The chosen site on this bacterial FAS1 domain-containing protein posed a mixed chemical problem. Glycine-rich loops exposed backbone groups that would need hydrogen-bond partners once water was displaced, while beside them lay nonpolar side chains and a scattering of charges. The binder was an antibody Fv.

Target sequence: MTAADLVDTLKGEGPFTVFAPSDDAFAALPEGTVETLVKPENKDRLTAILLLHVLPGKVMAADVAGQVLDPGTAGGATVHIDGSNGVTVNAANVVTADIECTNGVIHVIDAVLLPSG

Starting Fv: VH: DVQLQESGPSLVKPSQTLSLTCSVTGDSITRHFWSWIRKFPGNRLEYMGYVFNSRFAIYNPSLKSRISITRDTSKNQYYLDLNSVTTEDTATYYCANNTLEYWGQGTLVTVSA VL: DIVLTQSPATLSVTPGNSVSLSCRASQSVDDYLHWYQQKSHESPRLLIKYASRRESGIPSRFRGRGRGTRFRLSINSVETEDFGMYFCQQSLELNKTFGGGTKLEIK

Computed backbone of the complex, before any changes:
């Protein structure tokens, strides 16, 4: 599953919440990370990482304000959302929240969500 | 509280399709992603897959040619269809959310002539 | 597929004693390793998530540790309600897999 395939999937029945890393978030990855993950033998690993960025349902910043949650992602792992002081998702900060679209919401984050946390 | 309940036949003949329903109460099925798991005689657990939406599901590669997992948000249900069953598909079938935190009670399905 | 190998297959223990169950992964799963208990005629019950995080309501005598390929579940001072099957499960890959299980039984 490529990023374009994920976008087509998300055009289906929602609602969804998507954490979208910024360009700076991608630039912060260790050198060679993207090159390694896009290799054909890592397709399943790449898909799991992409699906870590997707929650079921429409989760607005106000819904998590003052709360700490561990919701399940489309990849089957959980992420840690802390709304106590702004919103964080694992180690990433939400830098632009509540970008609404027809079947969900997008939050821009400042780091890529990865299994290492 | 989210509650899951499996329903369907307890006996299926070889070569037929095994069809099960998971009914979800206490929350909308759109607030989770949903999986099927089975436990064979001898206590071996096998993850079967999950449904994302009508455009995408993830299936265990060993079942990929025979399995379909679908959902119906208007009925708050999701479904398992397993084609061309054999006696080796005899198992207790569980529905669960995709993080495997909430499980149904399980339903034993026997495949026998 | 990531194969999880549990040992021992059966562990006999007198209540009050402590035990340790092993799970080994065929490749690193980081800390994406979870432990379940299943008693006869019940559904699996999540005990430990992410190698070491006890699920709410799980007694403190259950402790998990490990990272990468080697994981252990410890049960201090086993109680009679602890007997049953224990499974490890990895969630690093989309195709989740379970270990073969360890049966904890009374000695």

All structures were computed models of the complex, and all binding outcomes were predictions drawn from them rather than measurements. Binder residues carry H: or L: for the heavy or light chain and are numbered sequentially along each, not by an antibody scheme; target residues have no prefix. Each variant was built on and compared with the reference, the best design so far, initially the starting Fv.

The first variant combined H:Asn53 to Thr, L:Tyr32 to Asn and L:Leu92 to Ile, and predicted binding was essentially unchanged. In CDR-H2, threonine traded hydrogen bonds to the backbone of Thr9 and Glu13 for packing. L:Asn32 in CDR-L1 only grazed Pro115, while L:Ile92 in CDR-L3 reached Arg45. Gains may have offset losses, and the edits were not kept.

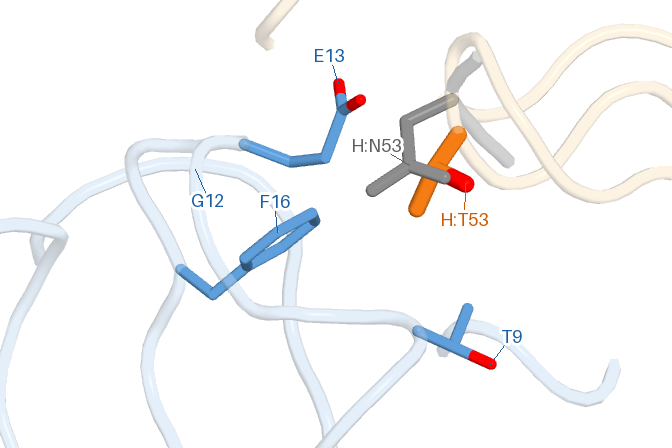
H:Asn53 to Thr beside Thr9, Glu13 and Phe16, with the old side chain gray, the new one orange and target residues blue. Dashes in these pictures mark polar contacts in a single prediction; a bond that most other predictions lack is treated as absent in the text.

H:Phe33 to Pro, H:Tyr50 to Met and H:Asn98 to Phe together greatly reduced predicted binding. The original residues, one from each heavy-chain CDR, had converged on the loop residue Ala74, the first by packing and the others through hydrogen bonds to its backbone. The variant could not be placed reliably on the target, so its contacts were unknown.

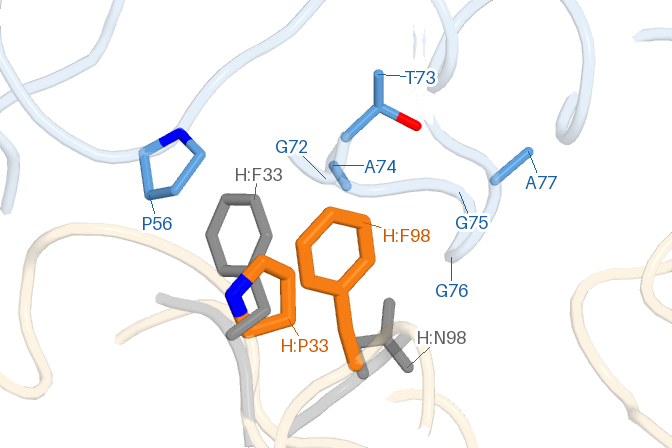
H:Phe33 to Pro and H:Asn98 to Phe, overlaid on the reference pose near Pro56 and Gly72 through Ala77.

With H:Asn98 to Lys alone, predicted binding was again sharply reduced, and no dependable pose emerged. This CDR-H3 asparagine had bonded to the Ala74 backbone and rested against Gly76. A long, charged side chain probably could not reproduce the close fit of a short, neutral amide.

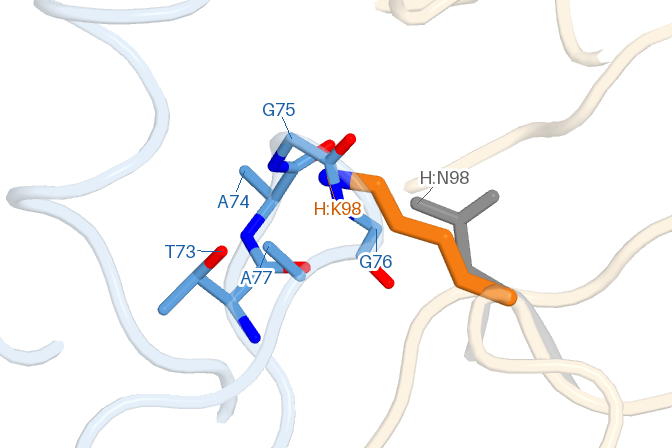
H:Asn98 to Lys, overlaid on the reference pose beside Thr73 through Ala77.

The combination of H:Phe33 to Arg, L:Tyr32 to Val and L:Arg53 to Asn strongly reduced predicted binding, leaving the binding geometry uncertain. It removed the rings that had covered Leu55, Pro56 and Pro115, along with a CDR-L2 salt bridge to Asp70. Placing arginine on a nonpolar patch was one plausible cost.

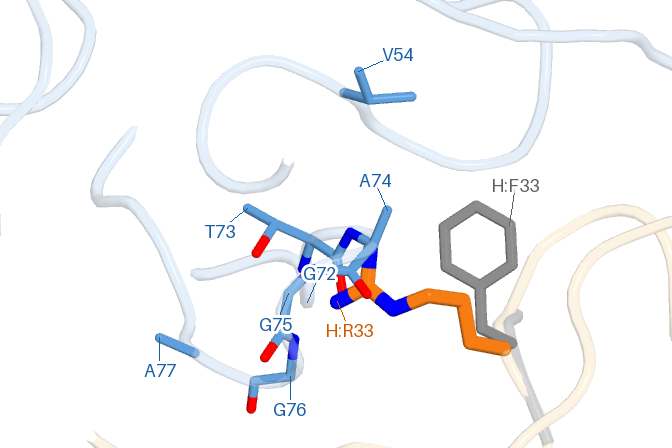
H:Phe33 to Arg, overlaid on the reference pose near Val54, Thr73 and Ala74.

H:His32 to Tyr, L:Ser91 to Asn and L:Leu94 to Pro together improved predicted binding and entered the reference. In CDR-L3, L:Asn91 formed a hydrogen bond to the Gly76 backbone, where serine had made no lasting contact, and proline preserved packing on the helix bearing Thr47, Ala48 and Leu51. H:Tyr32 in CDR-H1, like histidine, only brushed Pro56. Elsewhere, H:Arg71 gained a bond to the Gly14 backbone and H:Arg55 lost its bond to that of Asp8. The new amide offered an attractive explanation, but was never tested alone.

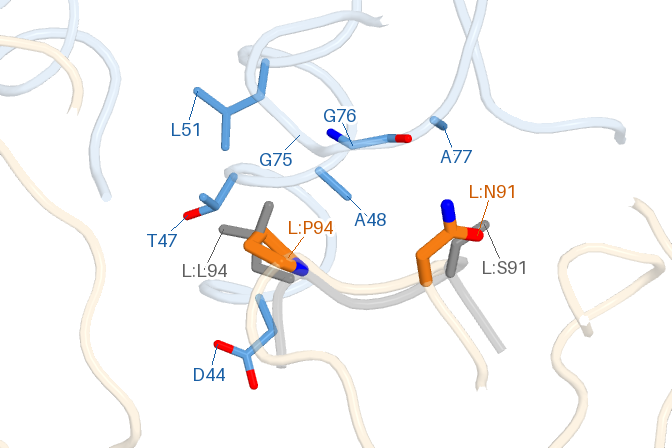
L:Leu94 to Pro and L:Ser91 to Asn, with Thr47, Ala48, Leu51 and Gly76.

The next variant carried H:Arg31 to Asn, H:Tyr50 to Phe and L:Asp30 to Gly; predicted binding improved, and it became the reference. Without the hydroxyl, H:Phe50 gave up the bond to the Ala74 backbone but packed against Leu51 as well as Ala74, suggesting that nonpolar contact was sufficient there. H:Asn31 stayed at the margin near Pro56, and L:Gly30 forfeited a hydrogen bond to Ser116. The individual contributions could not be separated.

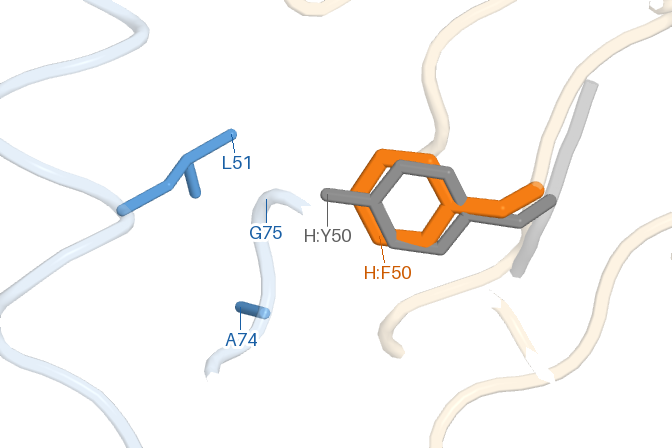
H:Tyr50 to Phe beside Leu51, Ala74 and Gly75.

H:Ser54 to Arg, in CDR-H2, reduced predicted binding. Serine had hydrogen-bonded to Glu13 through both backbone and side chain, whereas arginine lay against it and formed a salt bridge. A flexible ion pair was apparently worth less than the compact arrangement it replaced.

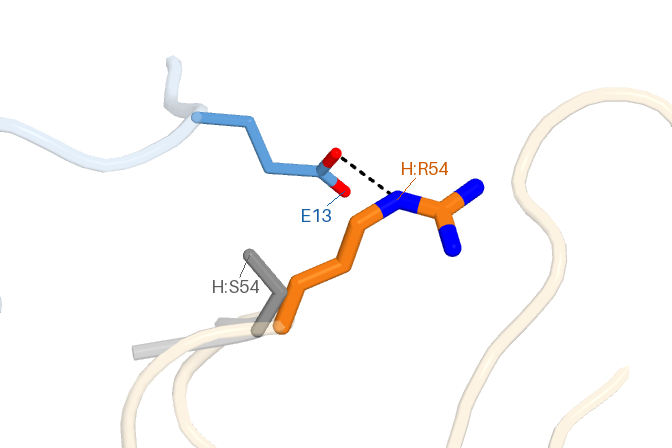
H:Ser54 to Arg beside Glu13.

When H:Phe52 to Tyr was joined by L:Tyr50 to Met and L:Leu92 to Gln, predicted binding was greatly reduced. H:Phe52 had nestled among Thr9, Leu10, Phe16, Val54 and Ala74; tyrosine shifted toward Pro15 and Gly57 and bonded to their backbone, perhaps because its hydroxyl was poorly accommodated in the nonpolar cluster. In CDR-L2, methionine lost the hydrogen bonds to Thr78, another possible cost. L:Gln92 remained peripheral.

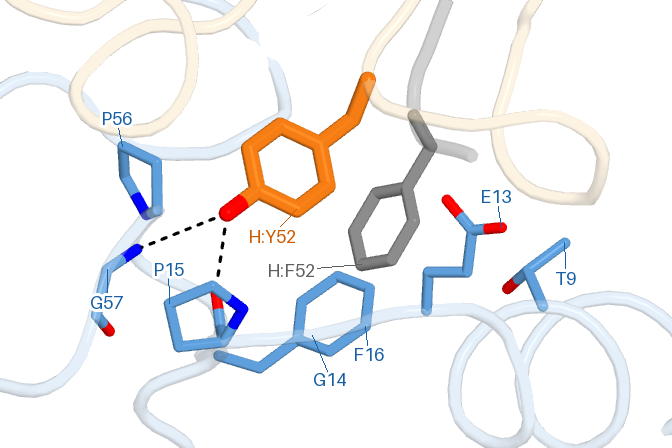
H:Phe52 to Tyr, with Pro15, Phe16, Pro56 and Gly57.

H:Tyr32 to Arg, H:Arg55 to Glu and L:Pro94 to Ala also brought a large reduction in predicted binding. H:Glu55 lost the packing on Lys11 and Gly12 and may have been repelled by nearby Asp8 and Glu13. L:Ala94 gained a backbone hydrogen bond with Asp44 but covered less of the helix, while H:Arg32 scarcely met the target.

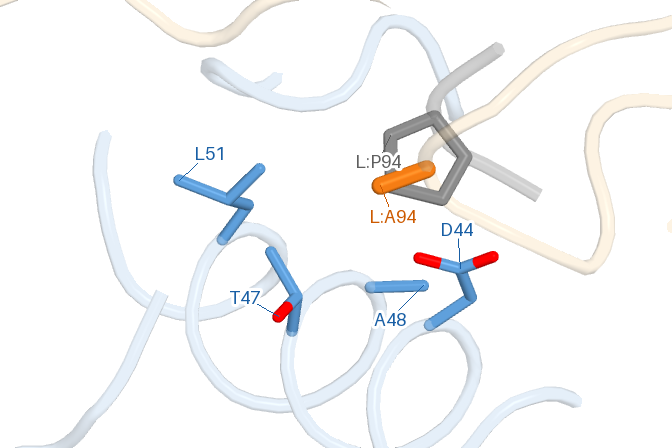
L:Pro94 to Ala beside Asp44, Thr47, Ala48 and Leu51.

After the single edit H:Ser54 to Thr, predicted binding was reduced. Threonine retained a hydroxyl yet lost the hydrogen bonds to Glu13, which now formed a salt bridge with H:Arg71. Taken with the arginine result, this suggested that the geometry tolerated little more bulk than serine.

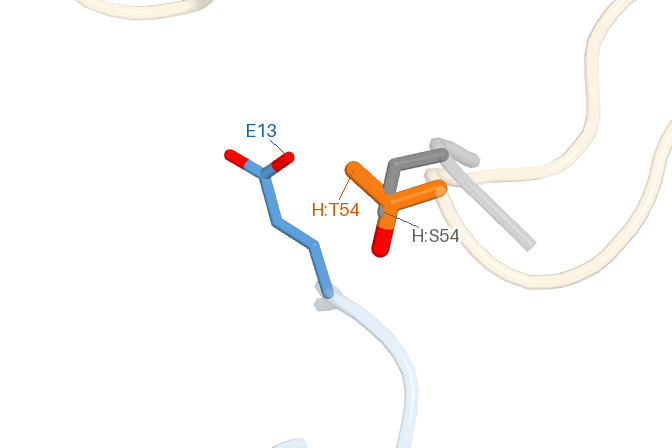
H:Ser54 to Thr beside Glu13.

L:Tyr32 to Ala left predicted binding about unchanged and was not adopted. Packing on Ala77, Pro115 and Ser116 vanished, as did a bond to the Ser116 backbone, although L:Asp31 picked up a hydrogen bond to Ser116. Either that neighbor compensated, or the ring contributed less than its contacts implied.

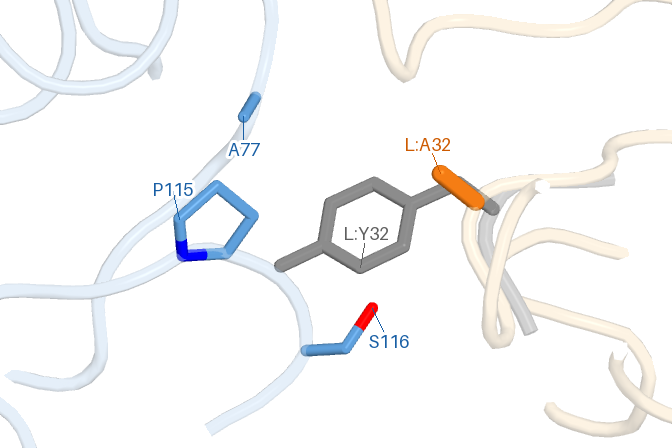
L:Tyr32 to Ala, with Ala77, Pro115 and Ser116.

A variant bearing H:Asn31 to Asp, H:Ser54 to Leu and H:Asn98 to Asp showed much reduced predicted binding and no reliable placement. Leucine lacked the hydroxyl that had engaged Glu13. Aspartate, although shaped like asparagine, could not donate a hydrogen bond, which may have broken the link to the Ala74 backbone.

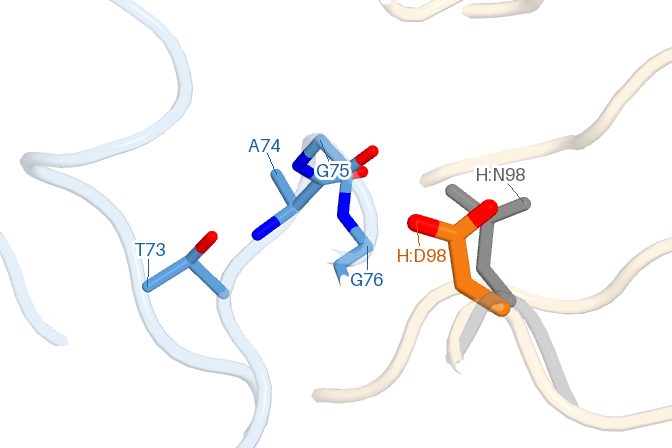
H:Asn98 to Asp, overlaid on the reference pose beside Thr73 through Gly76.

On its own, H:Phe52 to Asp reduced predicted binding. Of the cluster that had surrounded the ring, only Phe16 stayed in contact, and neighboring H:Asn53 and H:Ser54 lost hydrogen bonds to the stretch from Thr9 to Glu13. The phenyl ring thus seemed both to cover nonpolar surface and to position CDR-H2 for its polar contacts.

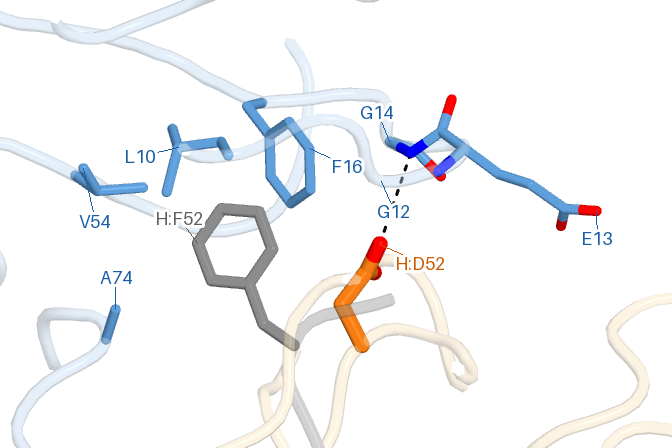
H:Phe52 to Asp among Leu10, Glu13, Phe16, Val54 and Ala74.

Combining H:Asn31 to Tyr, H:Phe33 to Arg and H:Asn98 to Asp severely reduced predicted binding. The modelled complex was too uncertain to interpret, but the latter two edits put charges where neutral residues had met Ala74, a likely penalty on an uncharged surface.

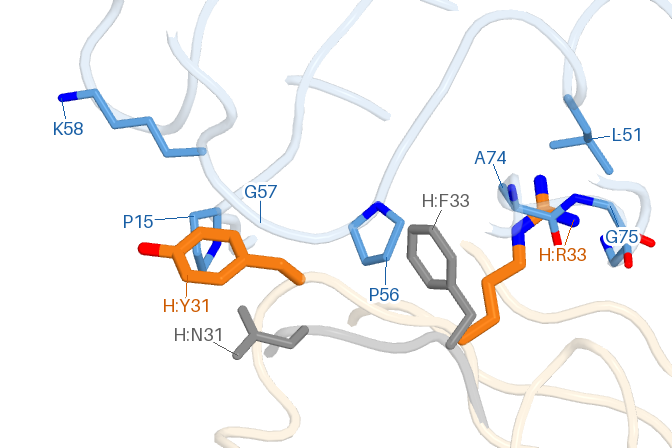
H:Phe33 to Arg and H:Asn31 to Tyr, overlaid on the reference pose near Pro15, Pro56 and Ala74.

With H:Phe50 to Leu, H:Asn98 to Thr and L:Tyr32 to Leu, predicted binding was reduced. Each new side chain made only glancing contact, so the original packing at H:Phe50 and the bond to the Ala74 backbone were gone, and H:Phe52 slipped off Phe16 and Val54. Since L:Tyr32 had tolerated alanine, the heavy-chain edits were the likelier cause.

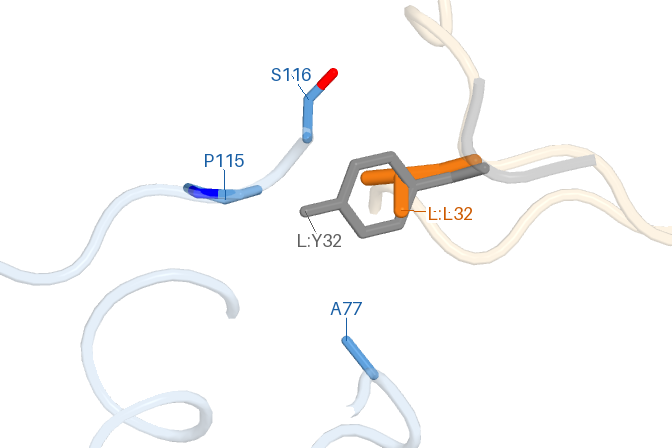
L:Tyr32 to Leu, with Ala77, Pro115 and Ser116.

H:Ser54 to Tyr, H:Phe56 to Asp and L:Leu92 to Phe reduced predicted binding by a wide margin. Tyrosine leaned on Glu13 without hydrogen bonding, aspartate abandoned the CDR-H2 contact with Thr9, and H:Asn53 lost its hold on the target backbone. L:Phe92 remained marginal, pointing to CDR-H2 as the probable source of the loss.

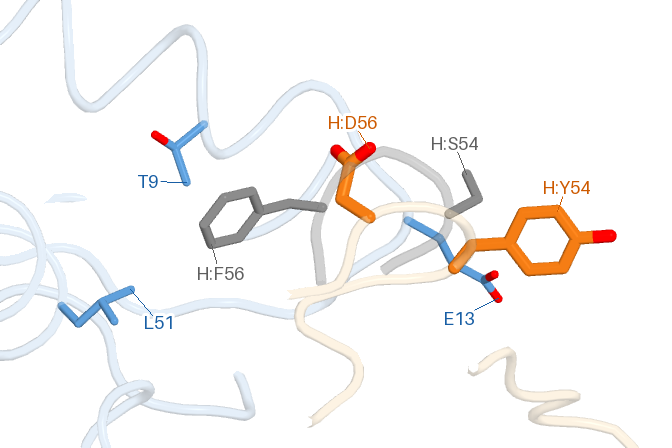
H:Ser54 to Tyr and H:Phe56 to Asp, with Thr9, Glu13 and Leu51.

The single edit H:Phe56 to Leu improved predicted binding and was carried into the reference. Leucine packed against the helix residue Thr9 as phenylalanine had, and H:Arg55 now did so too. The smaller nonpolar side chain may have made room for its neighbor, though so modest a change in contacts explained the gain only in part.

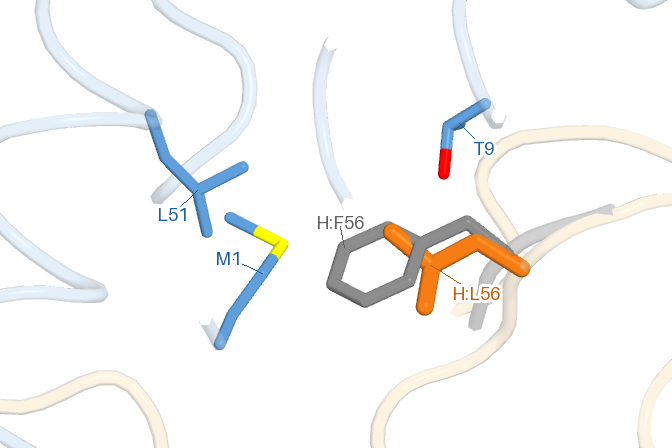
H:Phe56 to Leu, with Met1, Thr9 and Leu51.

In a variant with H:Phe33 to Tyr, L:Tyr50 to Leu and L:Leu92 to Phe, predicted binding was greatly reduced. H:Tyr33 and L:Phe92 kept their predecessors' packing partners, but L:Leu50 could not hydrogen-bond to Thr78, and L:Tyr32 lost its bond to Ser116. Release of Thr78 was the clearest suspect, although a cost from either altered ring could not be excluded.

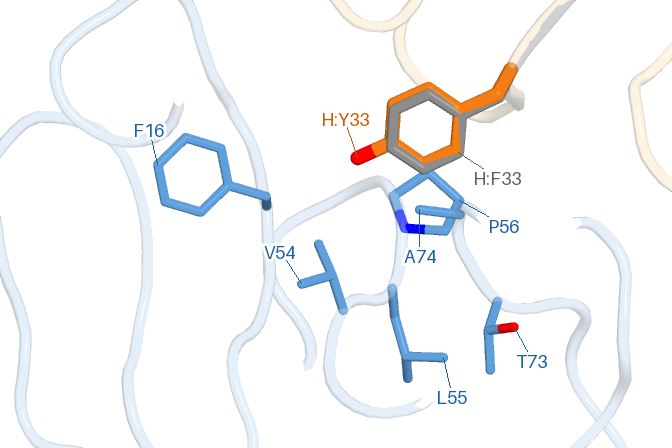
H:Phe33 to Tyr beside Leu55, Pro56 and Ala74.

The best design overall was the reference formed by H:Phe56 to Leu. It also carried H:Arg31 to Asn, H:His32 to Tyr, H:Tyr50 to Phe, L:Asp30 to Gly, L:Ser91 to Asn and L:Leu94 to Pro. Its interface was modelled with confidence, and its predicted binding was greatly improved over the start.

Final Fv: VH: DVQLQESGPSLVKPSQTLSLTCSVTGDSITNYFWSWIRKFPGNRLEYMGFVFNSRLAIYNPSLKSRISITRDTSKNQYYLDLNSVTTEDTATYYCANNTLEYWGQGTLVTVSA VL: DIVLTQSPATLSVTPGNSVSLSCRASQSVGDYLHWYQQKSHESPRLLIKYASRRESGIPSRFRGRGRGTRFRLSINSVETEDFGMYFCQQNLEPNKTFGGGTKLEIK

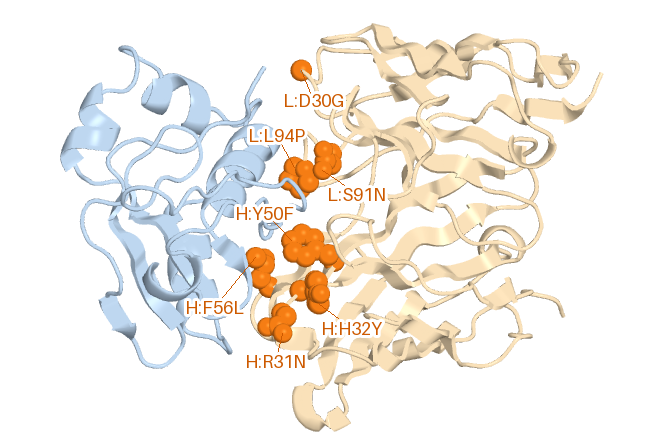
The whole final complex, with the target pale blue, the binder pale orange and side chains that differ from the start as orange spheres.

The predictions favored nonpolar side chains over the target's hydrophobic surface: phenylalanine at H:52 against Leu10, Phe16 and Val54, phenyl rings at H:33 and H:50 around Ala74, and leucine at H:56 on Thr9. For the loops they favored compact, neutral hydrogen-bonding residues, most clearly H:Ser54 at Glu13 and H:Asn98 at the Ala74 backbone. Support for L:Asn91 at Gly76, L:Tyr50 at Thr78 and L:Pro94 on the helix, as for H:Phe33 and H:Phe50, came only from combined edits, while the ring of L:Tyr32 appeared dispensable. The predictions disfavored charge at H:52 or H:98, added bulk at H:54 even when it brought a salt bridge, and, less certainly, charge at H:33 or the loss of hydrogen bonding to Thr78.